# Side-chain edits in a minibinder against a Frigoribacterium excisionase family protein

The target is an excisionase family DNA binding protein from unclassified Frigoribacterium, or possibly one domain of it.

Target sequence: MSAETLPARMTVKQVAAEFGKHPDTVRKACESGELFATQRIKGGRWSIRPDSVDHWLDGTPDPAREAHQRFAATV

Starting minibinder: SKIERIANLIREVVEKMGASRAADVLESMANILVDAVKKMSRKRAIRVLRELIKAVKEIKKEFGNAPPEVVQALQDMIDKLEDQLSKLQ

The predicted pose of the binder on its target:
């Protein structure tokens, strides 16, 4: 399955399966903020976009991650 | 003021990011605000929540022509903050 056919939003398990990572690795990256992901409520399921995964794996700056971090520091 | 700085960061996301990315970031921001408010005293939380809700409602009105996803994300933020306020009153 190519990146263009991936779901717009993926679960931790879907990311792990698609990108060859252990689910714990993906979940920890979401929790630490290394992989930008969203939750509807704190502690709920992670929702991850494929382009966020690309930034995470490539080590490239993610504008969404940067915006989140700046906001957290301000609040 | 801190409320003005928070509001300006929200505006920046609405103005500068694509609709899907903006909606995701706004959702994460809403959760940060809820967590911060839960750590405040009841009296401070009520005052801050009223100011935040007013500010986000003004932003939603200002960006009424934004993509539906972004308008909905702003409304969801308002809803979360109002839910927190209702629990305190």
């Amino acid at each position: 399955m190519s990146a263009e056919t991936l779901p717009a939003r993926m679960t931790v398990k879907q990311v792990a399966a698609e990108f060859g990572k252990h689910p714990d690795t993906v979940r920890k990256a979401c929790e630490s903020g290394e992989l930008f992901a969203t939750q509807r409520i704190k502690g709920g399921r992670w929702s991850i976009r494929p382009d966020s995964v690309d930034h995470w794996l490539d080590g490239t700056p993610d504008p969404a991650r940067e915006a989140h971090q700046r906001f957290a520091a301000t609040v | 003021s801190k409320i003005e700085r928070i509001a300006n960061l929200i505006r920046e996301v609405v103005e500068k990011m694509g609709a899907s990315r903006a909606a995701d970031v706004l959702e994460s921001m809403a959760n940060i605000l809820v967590d911060a408010v839960k750590k405040m005293s009841r009296k401070r939380a009520i005052r801050v929540l009223r100011e935040l809700i007013k500010a986000v409602k003004e932003i939603k009105k200002e960006f009424g022509n934004a993509p539906p996803e972004v308008v909905q994300a702003l409304q969801d933020m308002i809803d979360k903050l109002e839910d927190q306020l209702s629990k305190l009153q």

All structures and binding effects described here are predictions rather than measurements, and they may be mistaken.

## Helix 2, residues 29 to 36

Step 1 is N31S+D35K. Binder N31 hydrogen-bonds to the backbone of target Q39, and binder D35 forms a salt bridge with target K42. The pair is computed to be unfavorable, so the starting design remains the incumbent. S31 only grazes Q39, K35 finds no steady partner, and binder K80 loses its hydrogen bond to the target R40 backbone. Shortening one side chain and reversing the other's charge probably loosens the hold on this target loop.

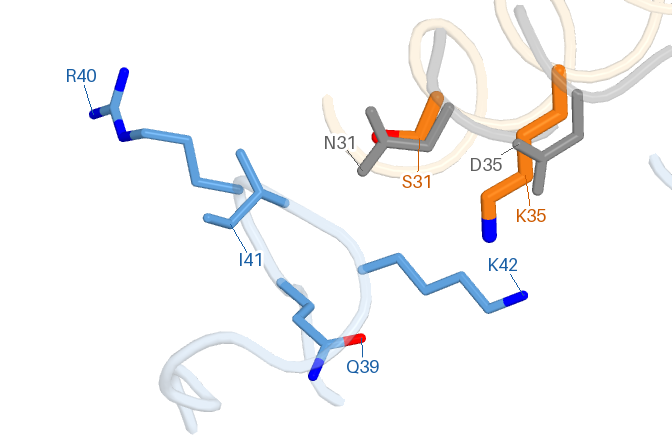
N31S+D35K beside target Q39, R40, I41 and K42, with old side chains in gray, new ones in orange and target residues in blue. Here and below, any dashes link polar atoms that lie close in one sampled model; the text follows the consensus of the predictions, so the two can differ.

Step 2, M29V+A36W, changes a methionine lying against target F71 and an alanine that just reaches target V75. The computed effect is unfavorable, and both edits are dropped. V29 still meets F71 and W36 rests on V75. Binder V13 gains contact with F71 while I6 and I32 lose it, suggesting a poorer fit around the ring.

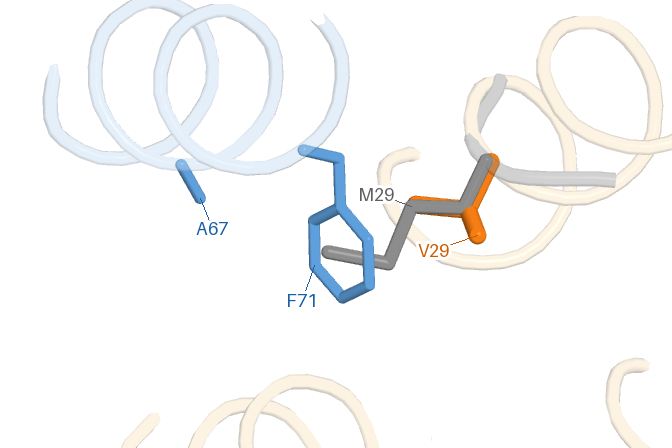
M29V with target A67 and F71.

## Binder positions 6 and 21

Step 3 is I6Q+R21Y. Binder I6 contacts target F71 and V75. Binder R21 forms salt bridges with target D51 and D62 and a hydrogen bond with S52, but sits near the like charge of target R49. This combination is computed to be favorable and becomes the incumbent. Q6 keeps F71 and hydrogen-bonds to target T74, while Y21 lies against target R49 and A64 and hydrogen-bonds to S52 and D62. Binder E69 also gains a salt bridge with target R9. Relief of repulsion from R49 may outweigh the lost salt bridges, though either edit could account for the gain.

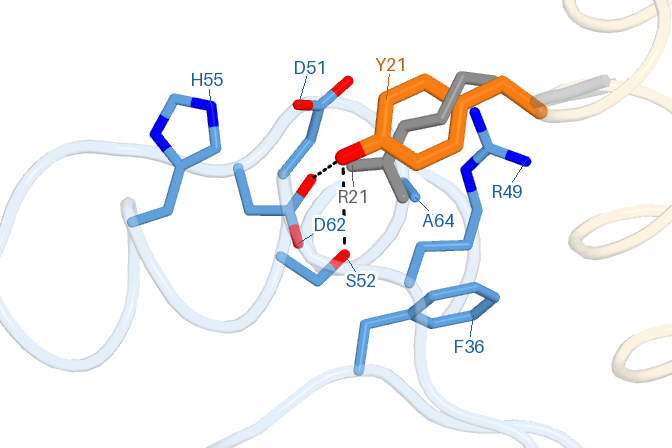
R21Y among target F36, R49, D51, S52, H55, D62 and A64.

## The periphery and helix 1

Step 4, N65G, alters a binder loop residue with no steady target contact. It is computed to be neutral and is not kept. The glycine makes no lasting contact either, which probably explains the indifference.

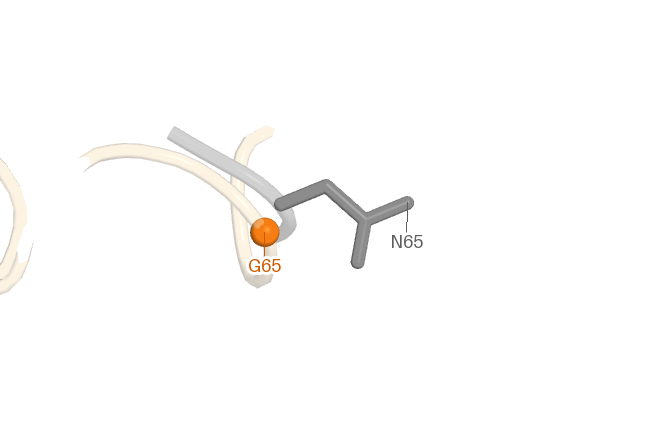
N65G, with no target residue near enough to draw.

In step 5, R44K replaces a helix 3 arginine that does not engage the target. Predicted binding is essentially unchanged, and the incumbent stands. Lysine preserves the charge and likewise stays out of the interface.

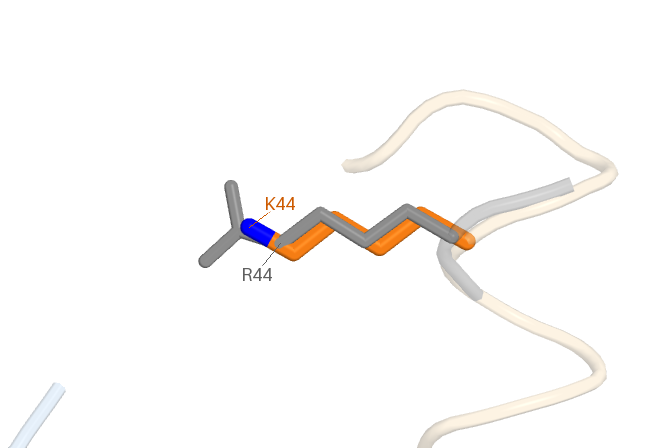
R44K, with no target residue in drawing range.

Step 6 is E12Q, at a helix 1 glutamate that forms a salt bridge with target R70. The computed effect is neutral, so E12 stays. Q12 merely brushes R70. The bridge apparently contributes little, as is common for ion pairs exposed to water.

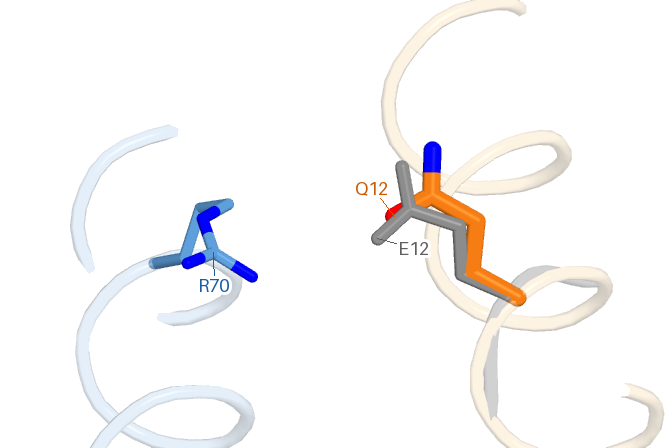
E12Q beside target R70.

Step 7 combines S41E+K61R, in a binder loop and helix 3, where neither residue has a steady target partner. The pair is computed to make no real difference and is set aside. Neither replacement engages the target, so the added negative charge probably goes unnoticed.

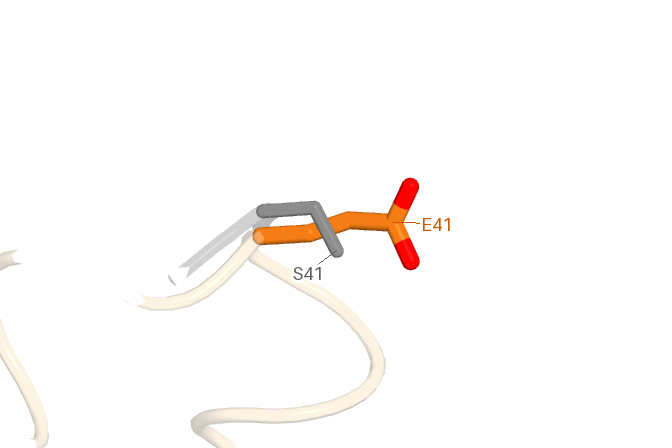
S41E, with no target residue close enough to show.

## Helix 2, residues 21 to 33, and neighboring positions

Step 8 is I10L+D24S. Binder I10 touches target F71, while binder D24 lies against target F36 and forms salt bridges with target R9 and R49. The result is computed to be unfavorable, and the incumbent is retained. L10 keeps the F71 contact, but S24 offers only a hydrogen bond to R9. Binder E27 takes over from E69 in pairing with R9. Losing the carboxylate shared by the arginines is the likelier cost, although the edits are not tested separately.

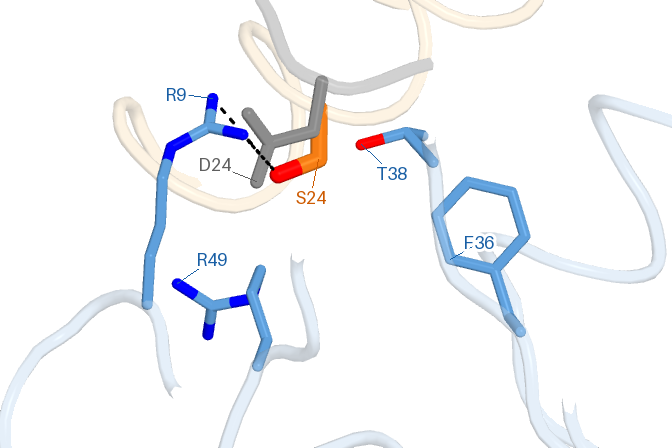
D24S with target R9, F36, T38 and R49.

Step 9, L9M+D24E, changes the same aspartate along with binder L9, which rests on target R70 and F71. This pair is computed to be strongly unfavorable and is discarded. M9 keeps those contacts and adds target T74. E24 touches target F36, T38 and R49 but forms neither salt bridge. Negative charge alone seems insufficient: the extra methylene may carry the carboxylate out of position, though L9M could share the blame.

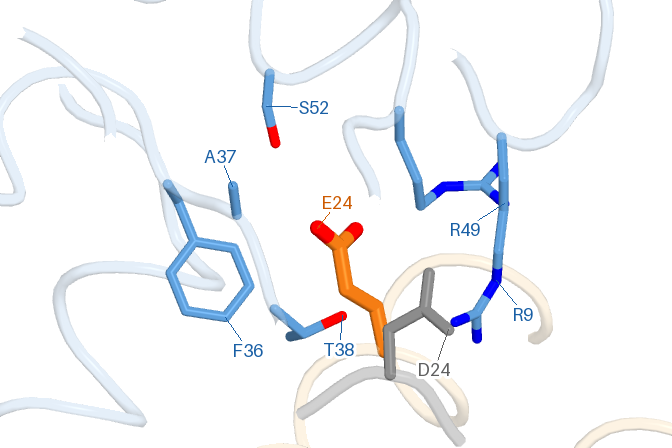
D24E with target R9, F36, A37, T38, R49 and S52.

Step 10 is M17F+V25E. Binder M17 contacts target P63 and A64, and binder V25 contacts target F36 and A64. The computed effect is highly unfavorable, and neither edit is kept. F17 additionally reaches target A67, while E25 leaves its nonpolar partners and hydrogen-bonds to target H68. Hydrogen bonds from binder S20, Y21 and E27 to target R49, D62 and T38, respectively, disappear. A carboxylate in a nonpolar site is a plausible cause, but the rigid phenylalanine may also disturb the fit.

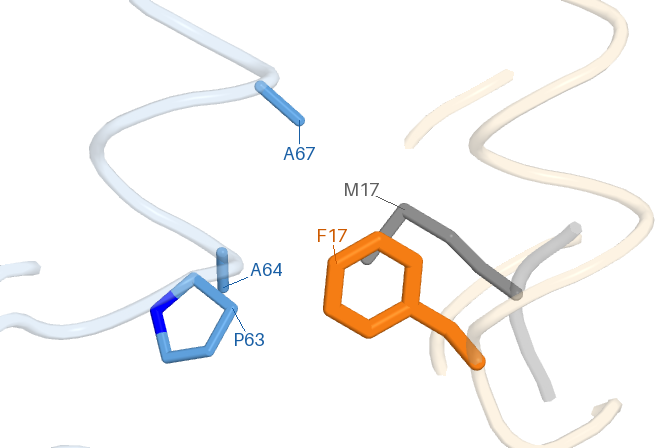
M17F against target P63, A64 and A67.

Step 11, Y21D, replaces the tyrosine that lies on target R49 and A64 and hydrogen-bonds to S52 and D62. It is computed to be strongly unfavorable, and Y21 stays. D21 gains a salt bridge with R49, but gives up the tyrosine's other contacts and approaches the like charge of target D51. With both signs of charge on this patch, a charged side chain seems to meet repulsion along with attraction.

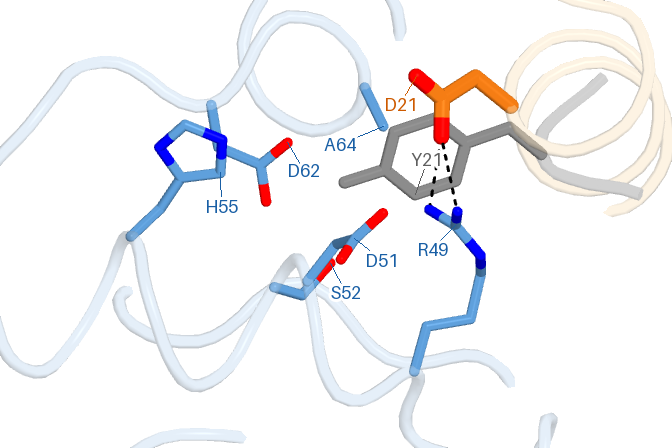
Y21D among target R49, D51, S52, H55, D62 and A64.

Step 12 is D24N+L33N, at the aspartate bridging target R9 and R49 and a leucine touching target F71. Computed to be unfavorable by a wide margin, the pair is dropped. N24 retains only contact with R49, N33 remains against F71, and binder Q6 loses its hold on target T74. Asparagine has nearly the shape of aspartate, which points to the importance of charge at position 24. A polar amide against F71 may be costly too.

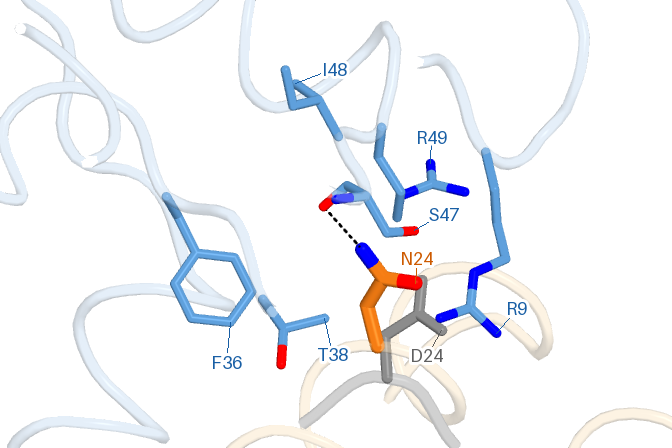
D24N with target R9, F36, T38, S47, I48 and R49.

In step 13, M29K changes only the methionine resting on target F71. The edit is computed to be strongly unfavorable and is rejected. The complex no longer has a reliably predicted arrangement, so no new contacts can be assigned. Lysine is similar in length, but its charged tip is probably expensive to bury beside the aromatic ring.

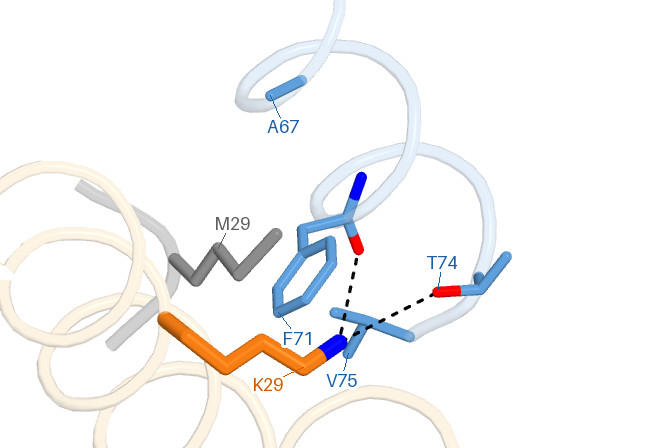
M29K with target A67, F71, T74 and V75.

Step 14 is Y21V, again at the tyrosine contacting target R49, S52, D62 and A64. This edit is computed to be favorable and gives the new incumbent. V21 touches only R49, but neighboring binder S20 gains a hydrogen bond to target R9 and a backbone hydrogen bond to R49. The tyrosine's hydrogen bonds thus appear dispensable. A compact, uncharged residue may let this end of helix 2 settle against the arginines without the charge conflicts of arginine or aspartate.

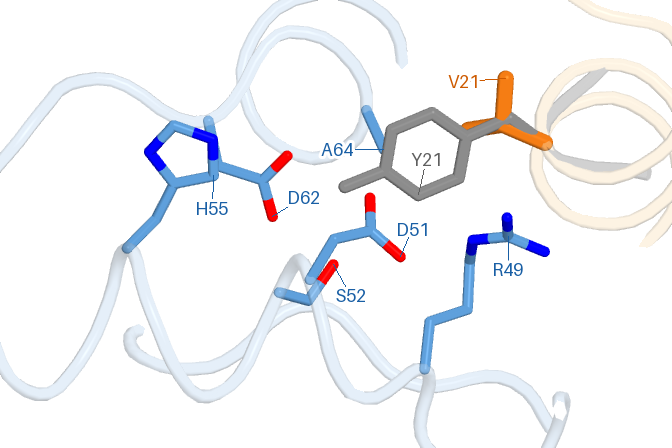
Y21V among target R49, D51, S52, H55, D62 and A64.

## Helix ends and the outer surface

Step 15 is R5L+S20R. Binder R5 grazes target T74, while binder S20 hydrogen-bonds to target R9 and R49 through both side chain and backbone. The pair is computed to be unfavorable and is not carried forward. L5 rests on T74, but R20 touches only target A8, and the salt bridge from binder E69 to R9 is lost. Replacing a small hydrogen-bonding residue with a long cation beside the arginines probably outweighs any added packing.

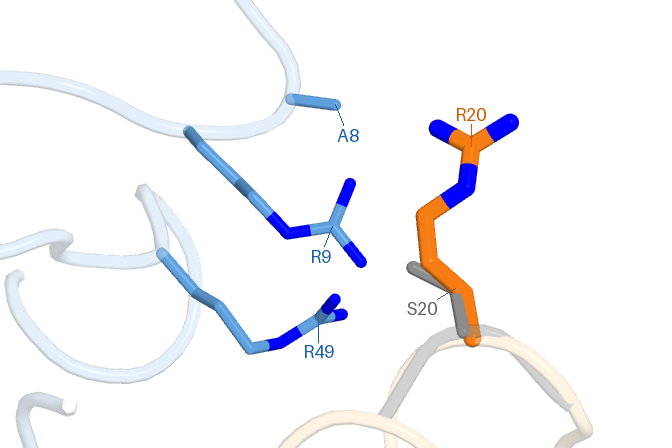
S20R with target A8, R9 and R49.

Step 16, A36S, alters the alanine that now rests on target V75. Its computed effect is neutral, and A36 is retained. Serine makes the same contact, so a small polar group seems tolerable here.

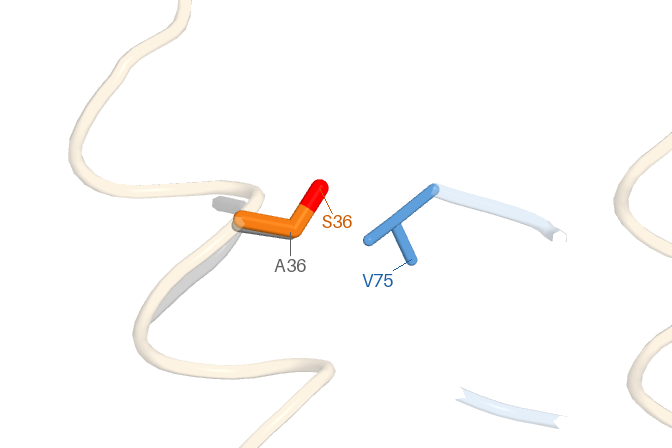
A36S beside target V75.

Step 17 is R50K, at a helix 3 position without steady target contact. Predicted binding hardly moves, leaving the incumbent in place. K50 also has no target partner, as might be expected of a conservative change outside the interface.

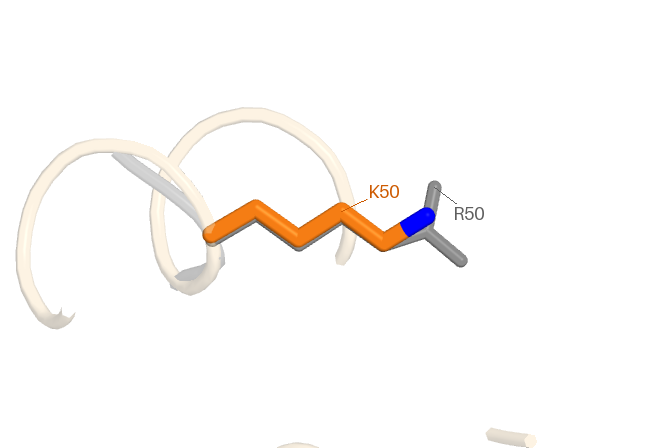
R50K, with no target residue near enough to appear.

Step 18, A36Y, returns to the alanine against target V75. The edit is computed to be neutral and is not adopted. Tyrosine also contacts only V75, suggesting that extra bulk has room but nothing more to grip. This tolerance hints that M29V, rather than A36W, caused the loss in step 2, although tryptophan is never tried alone.

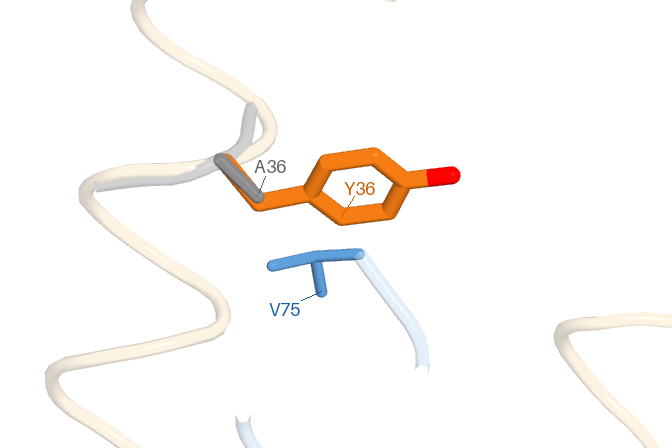
A36Y beside target V75.

## The resulting interface

The best design is the incumbent from step 14, which differs from the start by I6Q+R21V. It is computed to be far more favorable than the starting design, and its interface is predicted with confidence.

Final minibinder: SKIERQANLIREVVEKMGASVAADVLESMANILVDAVKKMSRKRAIRVLRELIKAVKEIKKEFGNAPPEVVQALQDMIDKLEDQLSKLQ

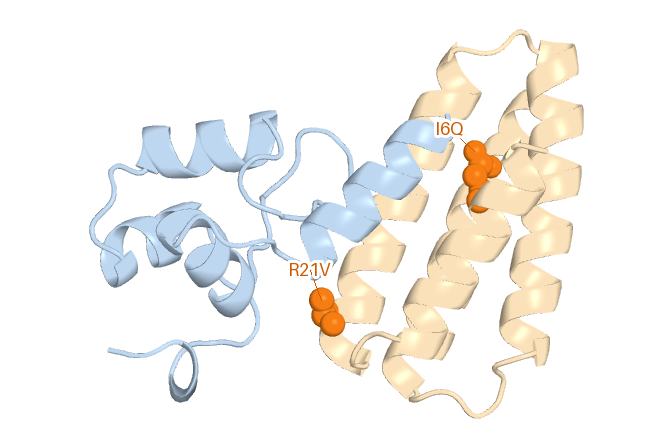
The final complex, with the target in pale blue, the binder in pale orange and the side chains that differ from the start as orange spheres.

The predictions favor nonpolar cover for target F71, supplied by binder L9, I10, M29, I32 and L33, with Q6 touching the ring and hydrogen-bonding to target T74. Positive charge at position 29 is the clearest thing to avoid there. Nonpolar V25 against target A64 also appears worth keeping.

At target R9 and R49, the predictions favor a small hydrogen-bonding residue at binder position 20, an uncharged one at 21 and aspartate at 24. Valine is the best residue tried at 21, and aspartate there is strongly disfavored. Every replacement of D24, even glutamate, accompanies a predicted loss, although each comes with a second edit.

Along the target loop from Q39 to K42, the predictions favor retaining binder N31 and acidic D35, which are tested only together. Binder positions 12, 36, 41, 44, 50, 61 and 65 tolerate the edits that are computed to be neutral there, but offer no predicted gain.